Affinity maturation of a minibinder against magnesium-dependent phosphatase 1

The target is magnesium-dependent phosphatase 1 from an arthropod: MGSDYTLWPFWVDTHVSPPFRKVKDEVIDSRGKKIKFFPEVPQILQTLKDLNIPIGIASRTSEIEGANQLTHLFDWDKYFWQKEIYPGCKTAHFERFHKSSGIPYEEMLFFDDESRNIVDLQRIKVTAILVENGMSMKELQRGLDQFAK

The starting binder, a 91-residue minibinder and the first parent sequence, is: MYRIRLIARDRNGRVVMEGELVSDDRDDILAKLRDFLARVFAIKRRMRPGEYLTLTPEVEMDEPDPEIEQLLRIGQLLGRASNEIHFAIGN

Here is the predicted structure of the unmutated complex.
């Protein structure tokens, strides 16, 4: 059951060994394994930032410190309006997005690789898009098509 | 040569913003398009809830460019969203 396969092609609590460090332009784990992300993710994040669209992270990983370290080392923290990284049903993560922003769930667009998260968030009327091979510009367009009706 | 004319209209058809982007350089036209769209959506963010923008492009290019077409489509979709979008990405 994969849960981290949206921004990067691995599970932070299974496939890699925190802590991470940056050597030159590469991020490596404590065992020296090179850490990669889906290749279009930087383009997606920058495009949304350029268009003034806020971006949140909702992650269920138990490797809270490790996941936060990865977004820092990839230089992605500047893109995120809010990060919710801790175990539990993602409805809890979205409740915090809602409380901090006042934005209705119906105005939120969500991408995730795990069908249970999609089902849970669709129940509260978030537009939730299942991505099977990580984020891409094509998946972004597909999600926007569904959101715009 | 690249020429992109863009007209952003509110729900009543009133022109909120328009512009013509011209360049012989692909990277330059992309930068101009991103800047124009950012300005349009800065205006949209200040509009009342439930407002939307219809973005009408008129495009003239010697050859189709997938990145230009993709960015235009993303801009149109974002304008047609009736409310401010917040993206959430799971890991």
């Amino acid at each position: 059951m994969g849960s981290d396969y949206t921004l990067w092609p691995f599970w932070v609590d299974t496939h890699v060994s925190p802590p991470f460090r940056k050597v030159k332009d590469e991020v490596i784990d404590s065992r020296g394994k090179k850490i990669k992300f889906f290749p279009e993710v930087p383009q997606i994040l920058q495009t949304l930032k350029d268009l003034n669209i806020p971006i949140g992270i909702a992650s269920r990983t138990s490797e809270i410190e490790g996941a936060n370290q990865l977004t820092h080392l990839f230089d992605w923290d500047k893109y995120f309006w809010q990060k919710e990284i801790y175990p539990g049903c993602k409805t809890a993560h979205f409740e915090r997005f809602h409380k901090s922003s006042g934005i209705p769930y119906e105005e939120m667009l969500f991408f995730d690789d795990e069908s249970r998260n999609i089902v849970d968030l669709q129940r509260i009327k978030v537009t939730a898009i299942l991505v099977e091979n990580g984020m891409s510009m094509k998946e972004l367009q597909r999600g926007l098509d569904q959101f715009a009706k | 040569m690249y020429r992109i004319r863009l007209i952003a209209r509110d729900r009543n058809g009133r022109v909120v913003m328009e512009g013509e982007l011209v360049s012989d350089d692909r990277d330059d036209i992309l930068a101009k398009l991103r800047d124009f769209l950012a300005r349009v959506f800065a205006i949209k963010r200040r509009m009342r809830p439930g407002e939307y923008l219809t973005l009408t492009p008129e495009v003239e290019m010697d050859e189709p460019d997938p990145e230009i077409e993709q960015l235009l489509r993303i801009g149109q979709l974002l304008g047609r969203a009736s409310n401010e979008i917040h993206f959430a990405i799971g890991n």

Nothing here was tested in the laboratory; the structures and every effect on binding are a model's predictions.

1. The first variant combined E67L, F87E and A88V. On the binder's helix 2, E67 only grazed the target's Q43. On strand 4, F87 packed against the target's L48, I53, I55, L109, F111, L140 and L144, while A88 sat on F94 and F110. Following E67L + F87E + A88V, this binder was predicted to bind the target about as tightly as the parent sequence, which stayed in place. E87 kept its strand pairing but touched only M1, L48 and F111. V88 added F97, and L67 packed on Q43. Perhaps the added aliphatic contacts offset what the charged E87 gave up.

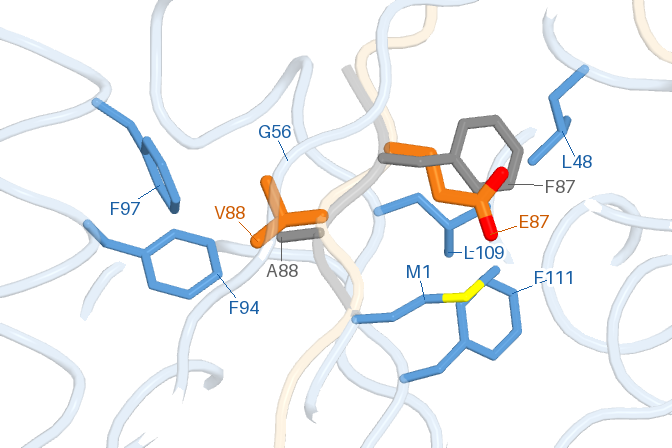
Close-up of F87E and A88V beside the target's M1, L48, G56, F94, F97, L109 and F111, with old side chains gray, new ones orange and target residues blue. Dashes in these pictures mark polar contacts in a single prediction; only those that persist from model to model count as bonds in the text.

2. The next variant carried R45L and Q70T. In the parent sequence, R45 on helix 1 packed against the target's N52, and Q70 on helix 2 packed against M137. R45L + Q70T appeared detrimental to binding in the model, so the parent sequence was kept. Neither new side chain was placed with confidence. Loss of the two original contacts may have contributed, but the structure cannot settle the cause or divide it between the swaps.

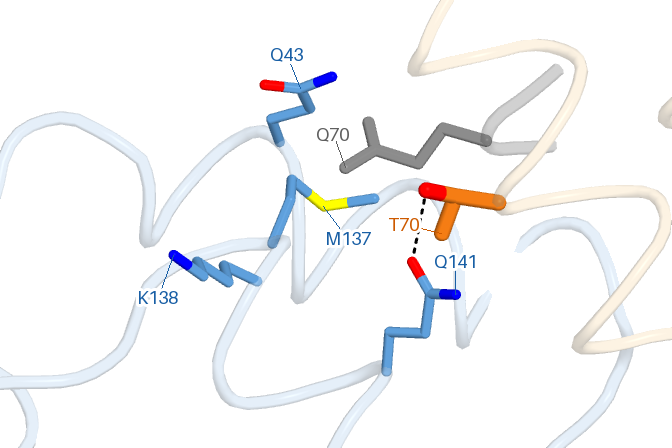
Close-up of Q70T beside the target's Q43, M137, K138 and Q141.

3. This variant joined R45K, L78F and E84K. R45 again began against the target's N52; L78, on helix 2, packed on I53 and L144; E84, in the loop before strand 4, lay at the edge of I103 and E107. When introduced into this binder, R45K + L78F + E84K had no predicted effect on binding to the target, and the parent sequence did not change. F78 reached L48 and L51 as well as I53 and L144, but K45 and K84 made only marginal contact. The wider reach of the aromatic ring may have been balanced by the weaker contact at K45.

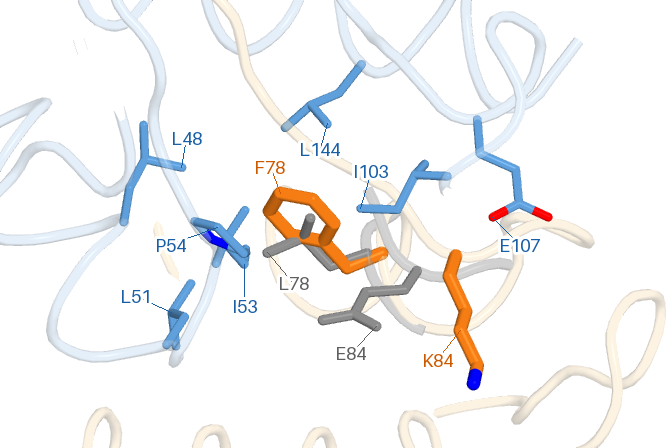
Close-up of L78F and E84K beside the target's L48, L51, I53, P54, I103, E107 and L144.

4. Three neighboring positions changed together: F87L, A88I and G90N. F87 filled the broad greasy patch described in the first trial, A88 touched the target's F94 and F110, and G90, just after strand 4, offered only backbone hydrogen bonds, to T6 and F111. Following F87L + A88I + G90N, this binder was predicted to bind the target far more tightly, and the variant became the parent sequence. L87 packed on fewer residues, L48 and F111. I88, however, reached G56, W81, F94, F97 and F110, and the N90 side chain hydrogen-bonded with T6, K90, D113 and the backbone of S3. A larger aliphatic group at 88 and a polar one at 90 plausibly suited their surroundings, though the swaps were not separated.

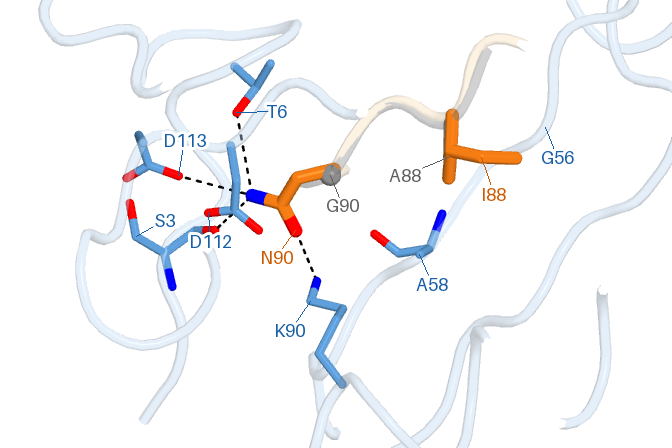
Close-up of A88I and G90N beside the target's S3, T6, G56, A58, K90, D112 and D113.

5. From this new parent sequence, the next variant took E84M and I85V, both in the loop before strand 4. E84 lay close to the target's E107, a residue of the same charge, and I85 packed on L109 and F147. E84M + I85V appeared beneficial to binding by the model's estimate, and both were carried forward. M84 made only light contact with I53, E107 and F147, while V85 packed on I53, L109, L144 and F147. Elsewhere, the binder's R80 formed a salt bridge with D145. Removing a negative charge from beside E107 is one likely contributor.

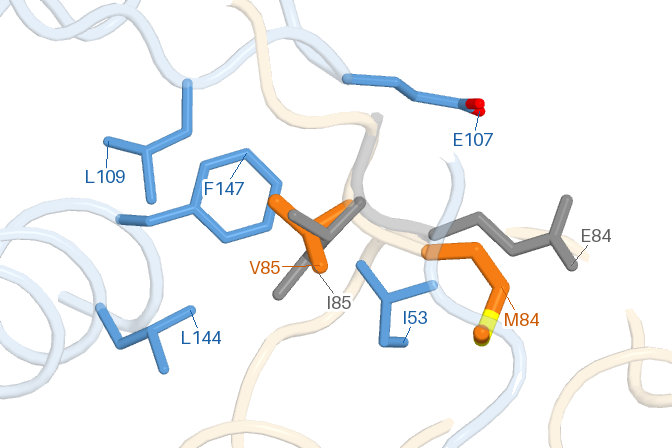
Close-up of E84M and I85V beside the target's I53, E107, L109, L144 and F147.

6. M84Q and I89S came next. M84 had only its light contacts with the target's I53, E107 and F147; I89, on strand 4, packed on T6, L7 and I55 while its backbone paired with G56 and A58. When introduced into this binder, M84Q + I89S strongly impaired predicted binding to the target, and the parent sequence was retained. S89 kept the backbone pairing but lost all of the side-chain packing. Serine is probably too small and polar to replace isoleucine against this greasy surface.

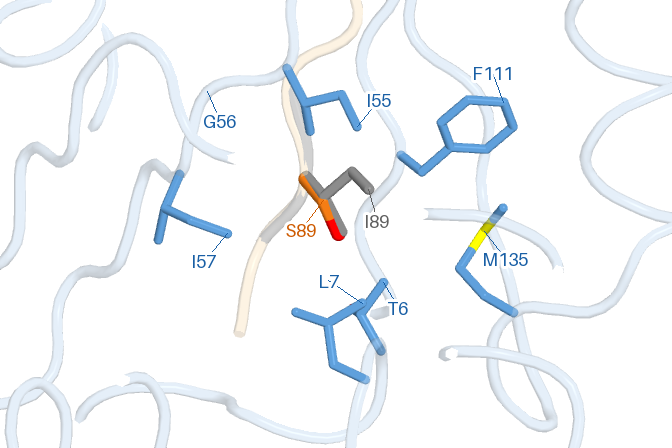
Close-up of I89S beside the target's T6, L7, I55, G56, I57, F111 and M135.

7. This variant combined L77A, L87N and N90K. L77, on helix 2, packed on the target's L144 and D145; L87 covered L48, L109 and F111; N90 held its hydrogen bonds with T6, K90, D113 and the backbone of S3. Following L77A + L87N + N90K, this binder was predicted to bind the target far less tightly, so none of the swaps was kept. A77 retained only L144, N87 moved to W81, and K90 packed on L7 and M135 without the asparagine's hydrogen bonds. The backbone pairing of 87 and 90 also changed partners. Losing both greasy and polar contacts probably hurt, but the shares are unknown.

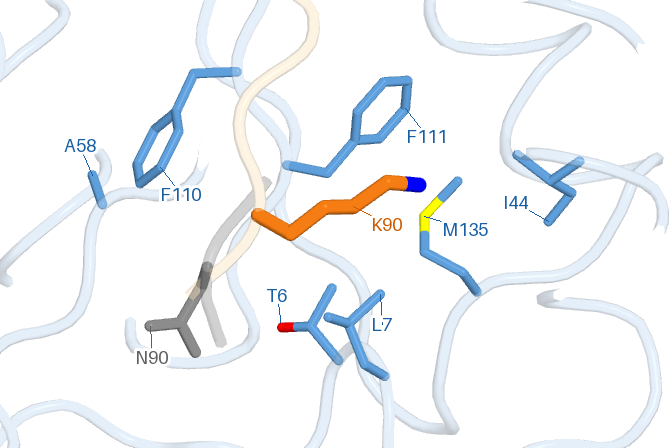
Close-up of N90K beside the target's T6, L7, I44, A58, F110, F111 and M135.

8. R34Y, N83R and I89L were introduced together. R34, on helix 1, made a salt bridge with the target's D50; N83, in the loop, packed on E107; I89 packed on T6, L7 and I55. R34Y + N83R + I89L appeared beneficial to binding in the prediction, and the variant became the parent sequence. Y34 hydrogen-bonded with T47 and packed on T47, D50 and L51. The R83 side chain hydrogen-bonded to the backbone of E106 and lay against E106 and E107. L89 gave up T6 but gained F111 and M135. Positive charge near two glutamates, together with wider packing at 34 and 89, may explain the gain.

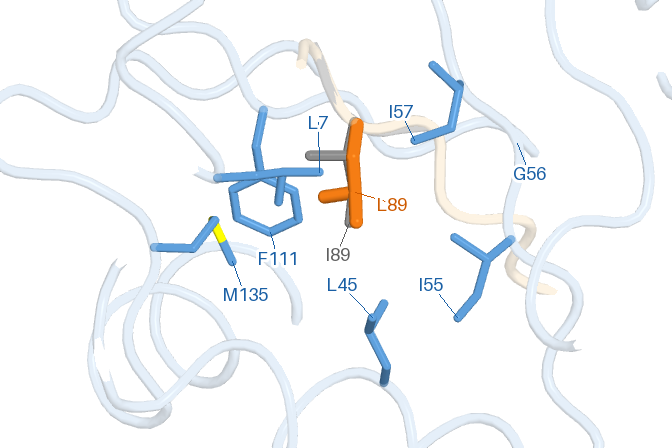
Close-up of I89L beside the target's L7, L45, I55, G56, I57, F111 and M135.

9. On that parent sequence, H86Q was paired with N90D. H86, on strand 4, packed on the target's P54, I103 and E107, and its side chain hydrogen-bonded to the backbone of E107; N90 kept its polar network around T6, K90 and D113. When introduced into this binder, H86Q + N90D greatly impaired predicted binding to the target, and the parent sequence stood. Q86 lost its side-chain contacts with E107. D90 gained a salt bridge with K90 but sat close to D112 and D113. Repulsion between these negative charges probably outweighed the attraction to K90.

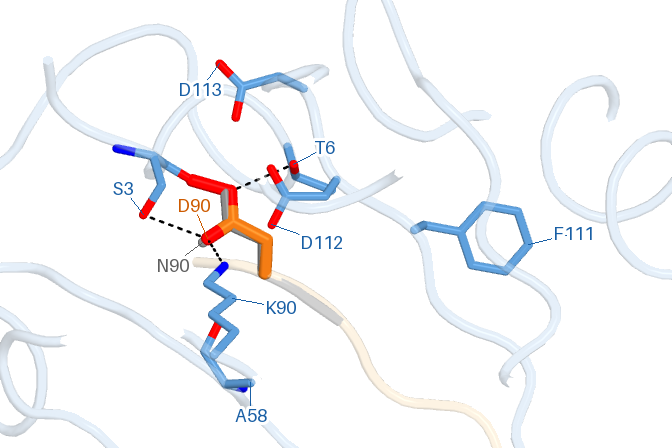
Close-up of N90D beside the target's S3, T6, A58, K90, F111, D112 and D113.

10. Two conservative swaps followed, R83K and I88F. R83 contacted the target's E106 and E107, with a side-chain hydrogen bond to the backbone of E106, and I88 filled the space among G56, W81, F94, F97 and F110. Following R83K + I88F, this binder was predicted to bind the target about as tightly as the parent sequence, which was left unchanged. K83 lost the hydrogen bond but added F147; F88 kept all of the isoleucine's partners and added M108. Retaining positive charge at 83 and a large greasy group at 88 fits the small net effect.

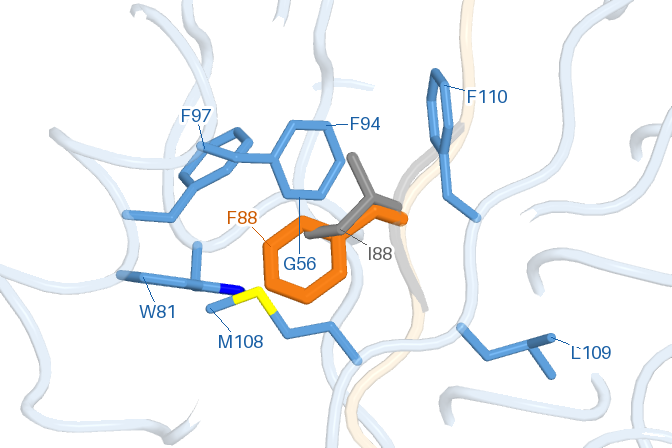
Close-up of I88F beside the target's G56, W81, F94, F97, M108, L109 and F110.

11. R45A, L71N and N91F made up this variant. The R45 side chain now hydrogen-bonded to the backbone of the target's N52; L71, on helix 2, just met T47 and L51; N91, at the binder's last position, packed on L7, W8 and I57 and hydrogen-bonded with S59. R45A + L71N + N91F appeared detrimental to binding in the model, and the parent sequence was kept. F91 spread onto A67, T71 and I85 as well, yet A45 made no steady contact and N71 barely reached T47. The lost arginine contact may have outweighed the phenylalanine's extra packing.

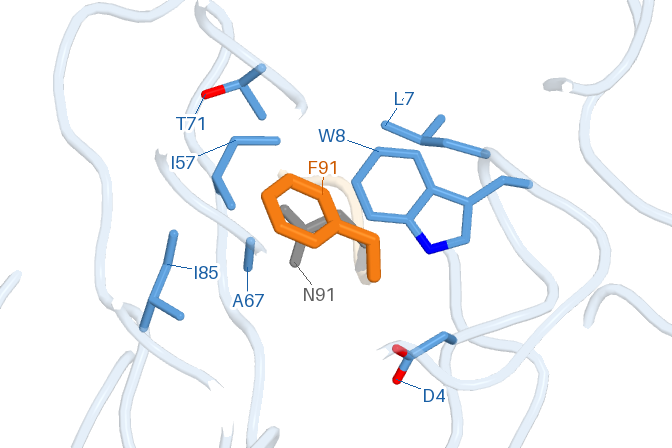
Close-up of N91F beside the target's D4, L7, W8, I57, A67, T71 and I85.

12. The next set was Q70K, L78Y and L87N. Q70 packed on the target's M137, L78 on I53, and L87 on L48, L109, F111 and L140. When introduced into this binder, Q70K + L78Y + L87N sharply impaired predicted binding to the target, so the parent sequence remained. K70 and Y78 kept their partners, and N87 kept its backbone pairing but packed only on L48. A short polar side chain probably serves this greasy patch poorly, although E87 was tolerated beside V88 in the first trial.

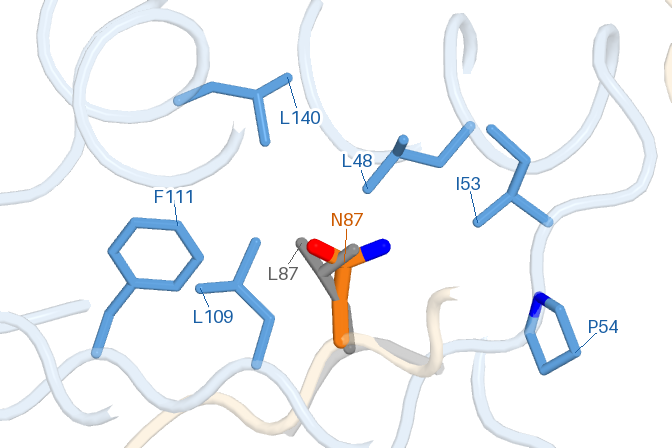
Close-up of L87N beside the target's L48, I53, P54, L109, F111 and L140.

13. M84I, L87V and N91G were tried together. M84 lay lightly against the target's E107 and F147, L87 packed on L48, L109, F111 and L140, and N91 touched L7, W8, I57 and S59. Following M84I + L87V + N91G, this binder was predicted to bind the target as tightly as the parent sequence, which was not replaced. I84 remained peripheral and V87 still packed on L48 and F111. G91 lost its side-chain contacts but made backbone hydrogen bonds with G2, S3 and A58, which may have compensated.

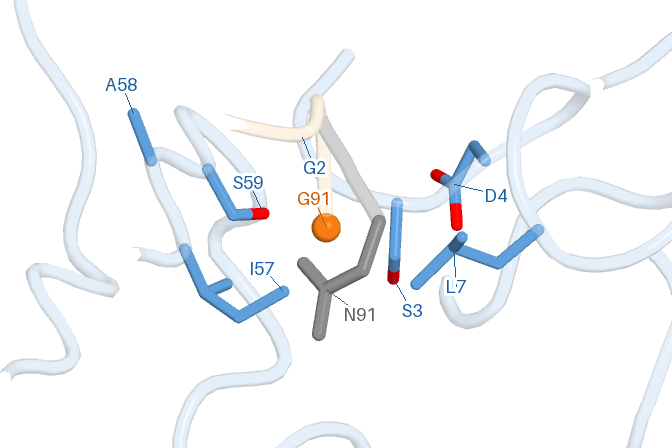
Close-up of N91G beside the target's G2, S3, D4, L7, I57, A58 and S59.

14. This variant carried R45V, L78M and I88A. R45 hydrogen-bonded to the backbone of the target's N52, L78 packed on I53, and I88 occupied the pocket around G56, W81, F94, F97 and F110. R45V + L78M + I88A appeared strongly detrimental to binding in the prediction, and the parent sequence was retained. V45 had no steady partner. M78 added L144, but A88 touched only F94 and F110. The small alanine probably left much of the pocket unfilled, with the loss at 45 a possible second cost.

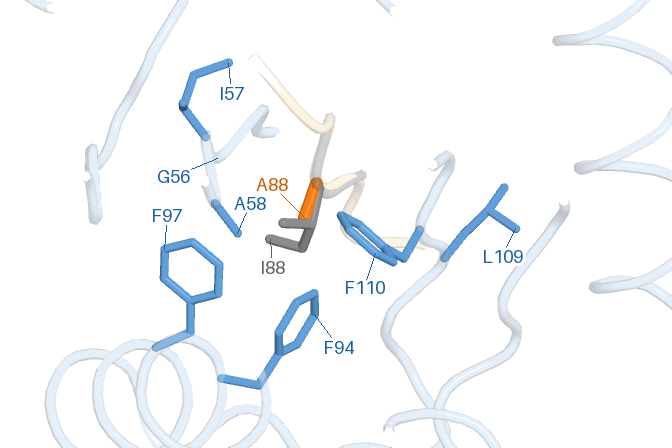
Close-up of I88A beside the target's G56, I57, A58, F94, F97, L109 and F110.

15. F41M and A81H were combined next. F41, on helix 1, lightly touched the target's L51, and A81, in the loop after helix 2, packed on F147 and A148. When introduced into this binder, F41M + A81H greatly impaired predicted binding to the target, and neither was kept. M41 lightly touched L51 and I53, while H81 gained packing on L144 and a side-chain hydrogen bond to its backbone. These contacts do not explain the loss.

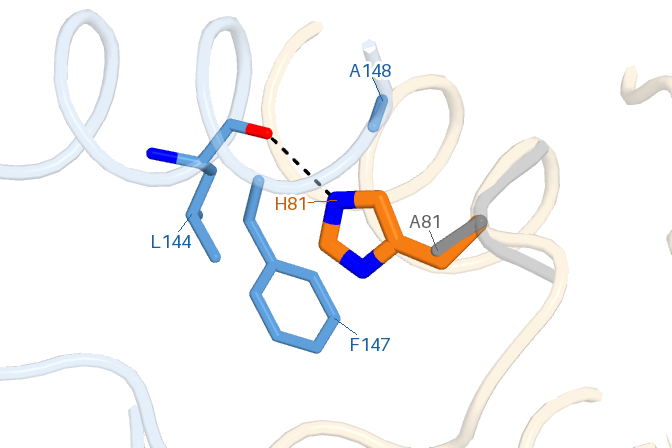
Close-up of A81H beside the target's L144, F147 and A148.

16. Y34R, M84A and I88S formed the next variant. Y34 hydrogen-bonded with the target's T47 and packed on T47, D50 and L51; M84 was peripheral; I88 filled its aromatic-lined pocket. Following Y34R + M84A + I88S, this binder was predicted to bind the target far less tightly, leaving the parent sequence unchanged. The whole binder shifted on the target. R34 regained a salt bridge with D50, and S88 hydrogen-bonded with K90 and D112 but lost G56, W81, F94 and F97. A small polar residue at 88 probably gave up too much greasy packing.

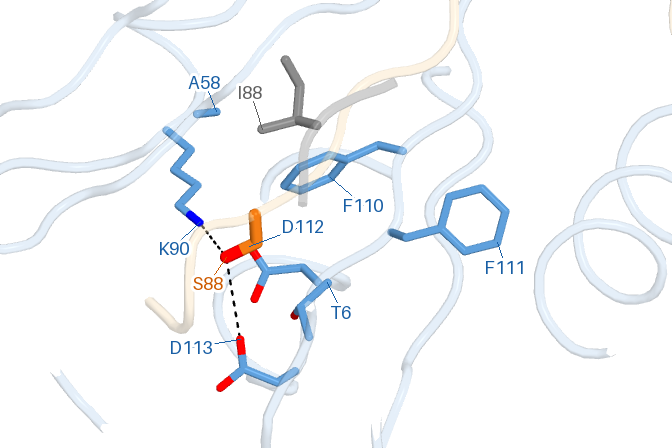
Close-up of I88S beside the target's T6, A58, K90, F110, F111, D112 and D113, with the old binder laid onto the new pose.

17. Y34P, E67F and L89E came together. Y34 contacted the target's T47, D50 and L51, E67 skimmed Q43, and L89 packed on L7, I55, F111 and M135. Y34P + E67F + L89E appeared highly detrimental to binding in the model, and the parent sequence was kept. P34 retained only D50, F67 packed on Q43, and E89 stayed near L7, F111 and M135 but lost I55. Placing a negative charge among greasy residues is a likely cost, though the tyrosine's loss may share the blame.

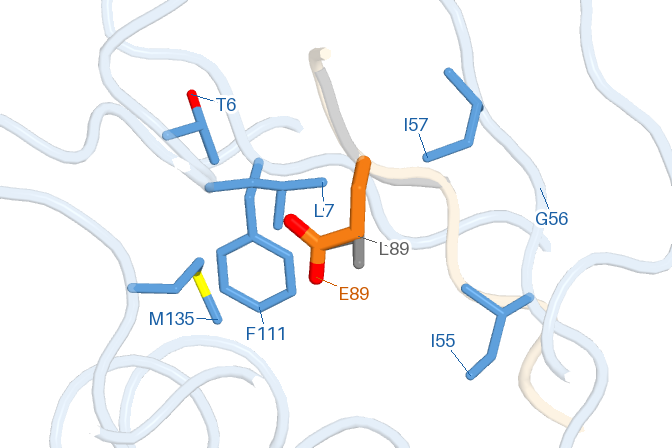
Close-up of L89E beside the target's T6, L7, I55, G56, I57, F111 and M135.

18. The last variant paired Y34F with I88Q. Y34 had its hydrogen bond with the target's T47 and packing on T47, D50 and L51, while I88 packed on G56, W81, F94, F97 and F110. When introduced into this binder, Y34F + I88Q impaired predicted binding to the target, so the parent sequence held. F34 kept the packing without the hydrogen bond, and Q88 lost W81. The missing hydrogen bond and a polar group in a greasy pocket are both plausible costs.

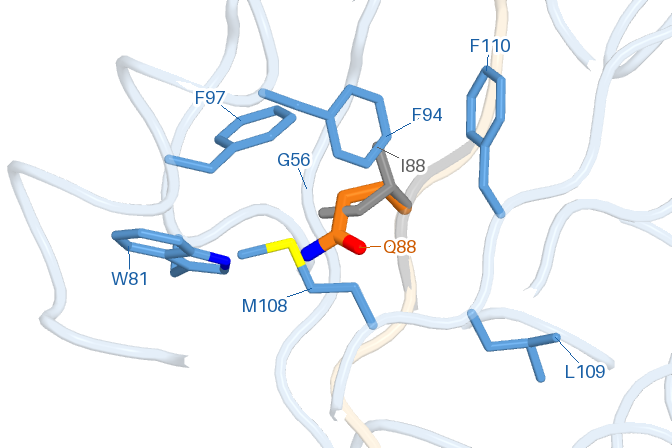
Close-up of I88Q beside the target's G56, W81, F94, F97, M108, L109 and F110.

The best predicted design was therefore the variant from trial 8, carrying R34Y, N83R, E84M, I85V, F87L, A88I, I89L and G90N, and predicted to bind far more tightly than the starting binder: MYRIRLIARDRNGRVVMEGELVSDDRDDILAKLYDFLARVFAIKRRMRPGEYLTLTPEVEMDEPDPEIEQLLRIGQLLGRASRMVHLILNN

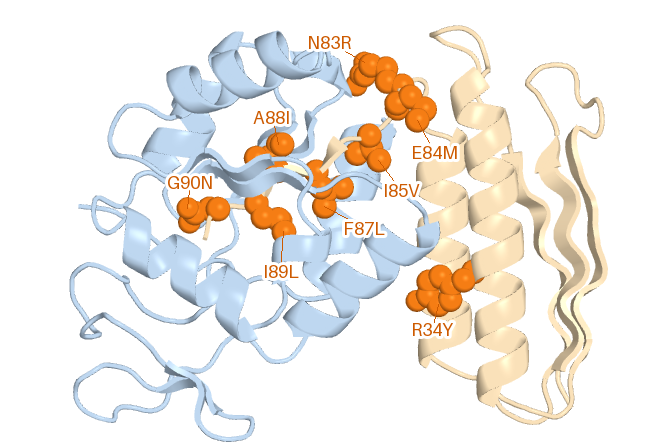
The whole final complex, with the target pale blue, the binder pale orange and the side chains that differ from the start shown as orange spheres.

What this target wants from a binder, according to these predictions, is a greasy strand with a polar end. Position 88 carries much of the interface: isoleucine suits the pocket formed by the target's G56, W81, F94, F97 and F110, and phenylalanine looks tolerable, whereas every set containing alanine, serine or glutamine there lost ground. Position 89 favors leucine or isoleucine against L7 and I55; serine and glutamate are best avoided. At 87, leucine or valine fits the patch around L48 and F111. Asparagine appeared in two large losses, but the neutral result with glutamate keeps this from being a strict rule.

At position 90, the predictions favor asparagine, a neutral polar residue that can bond with T6, K90 and D113. Lysine lost those bonds, and aspartate brought a negative charge close to D112 and D113. Around the edge, arginine or lysine at 83 suits E106 and E107, and tyrosine at 34 suits T47, D50 and L51. Keeping arginine at 45 is a cautious choice: lysine was tolerated in one set, while leucine, alanine and valine appeared only in losing ones. Position 84 seems better without glutamate near E107, and position 91 tolerated glycine. Alanine at 81 is the safer choice, although the loss seen with histidine remains unexplained. Because the swaps were always tested in groups, each preference is a guide to the next design, not a measured contribution.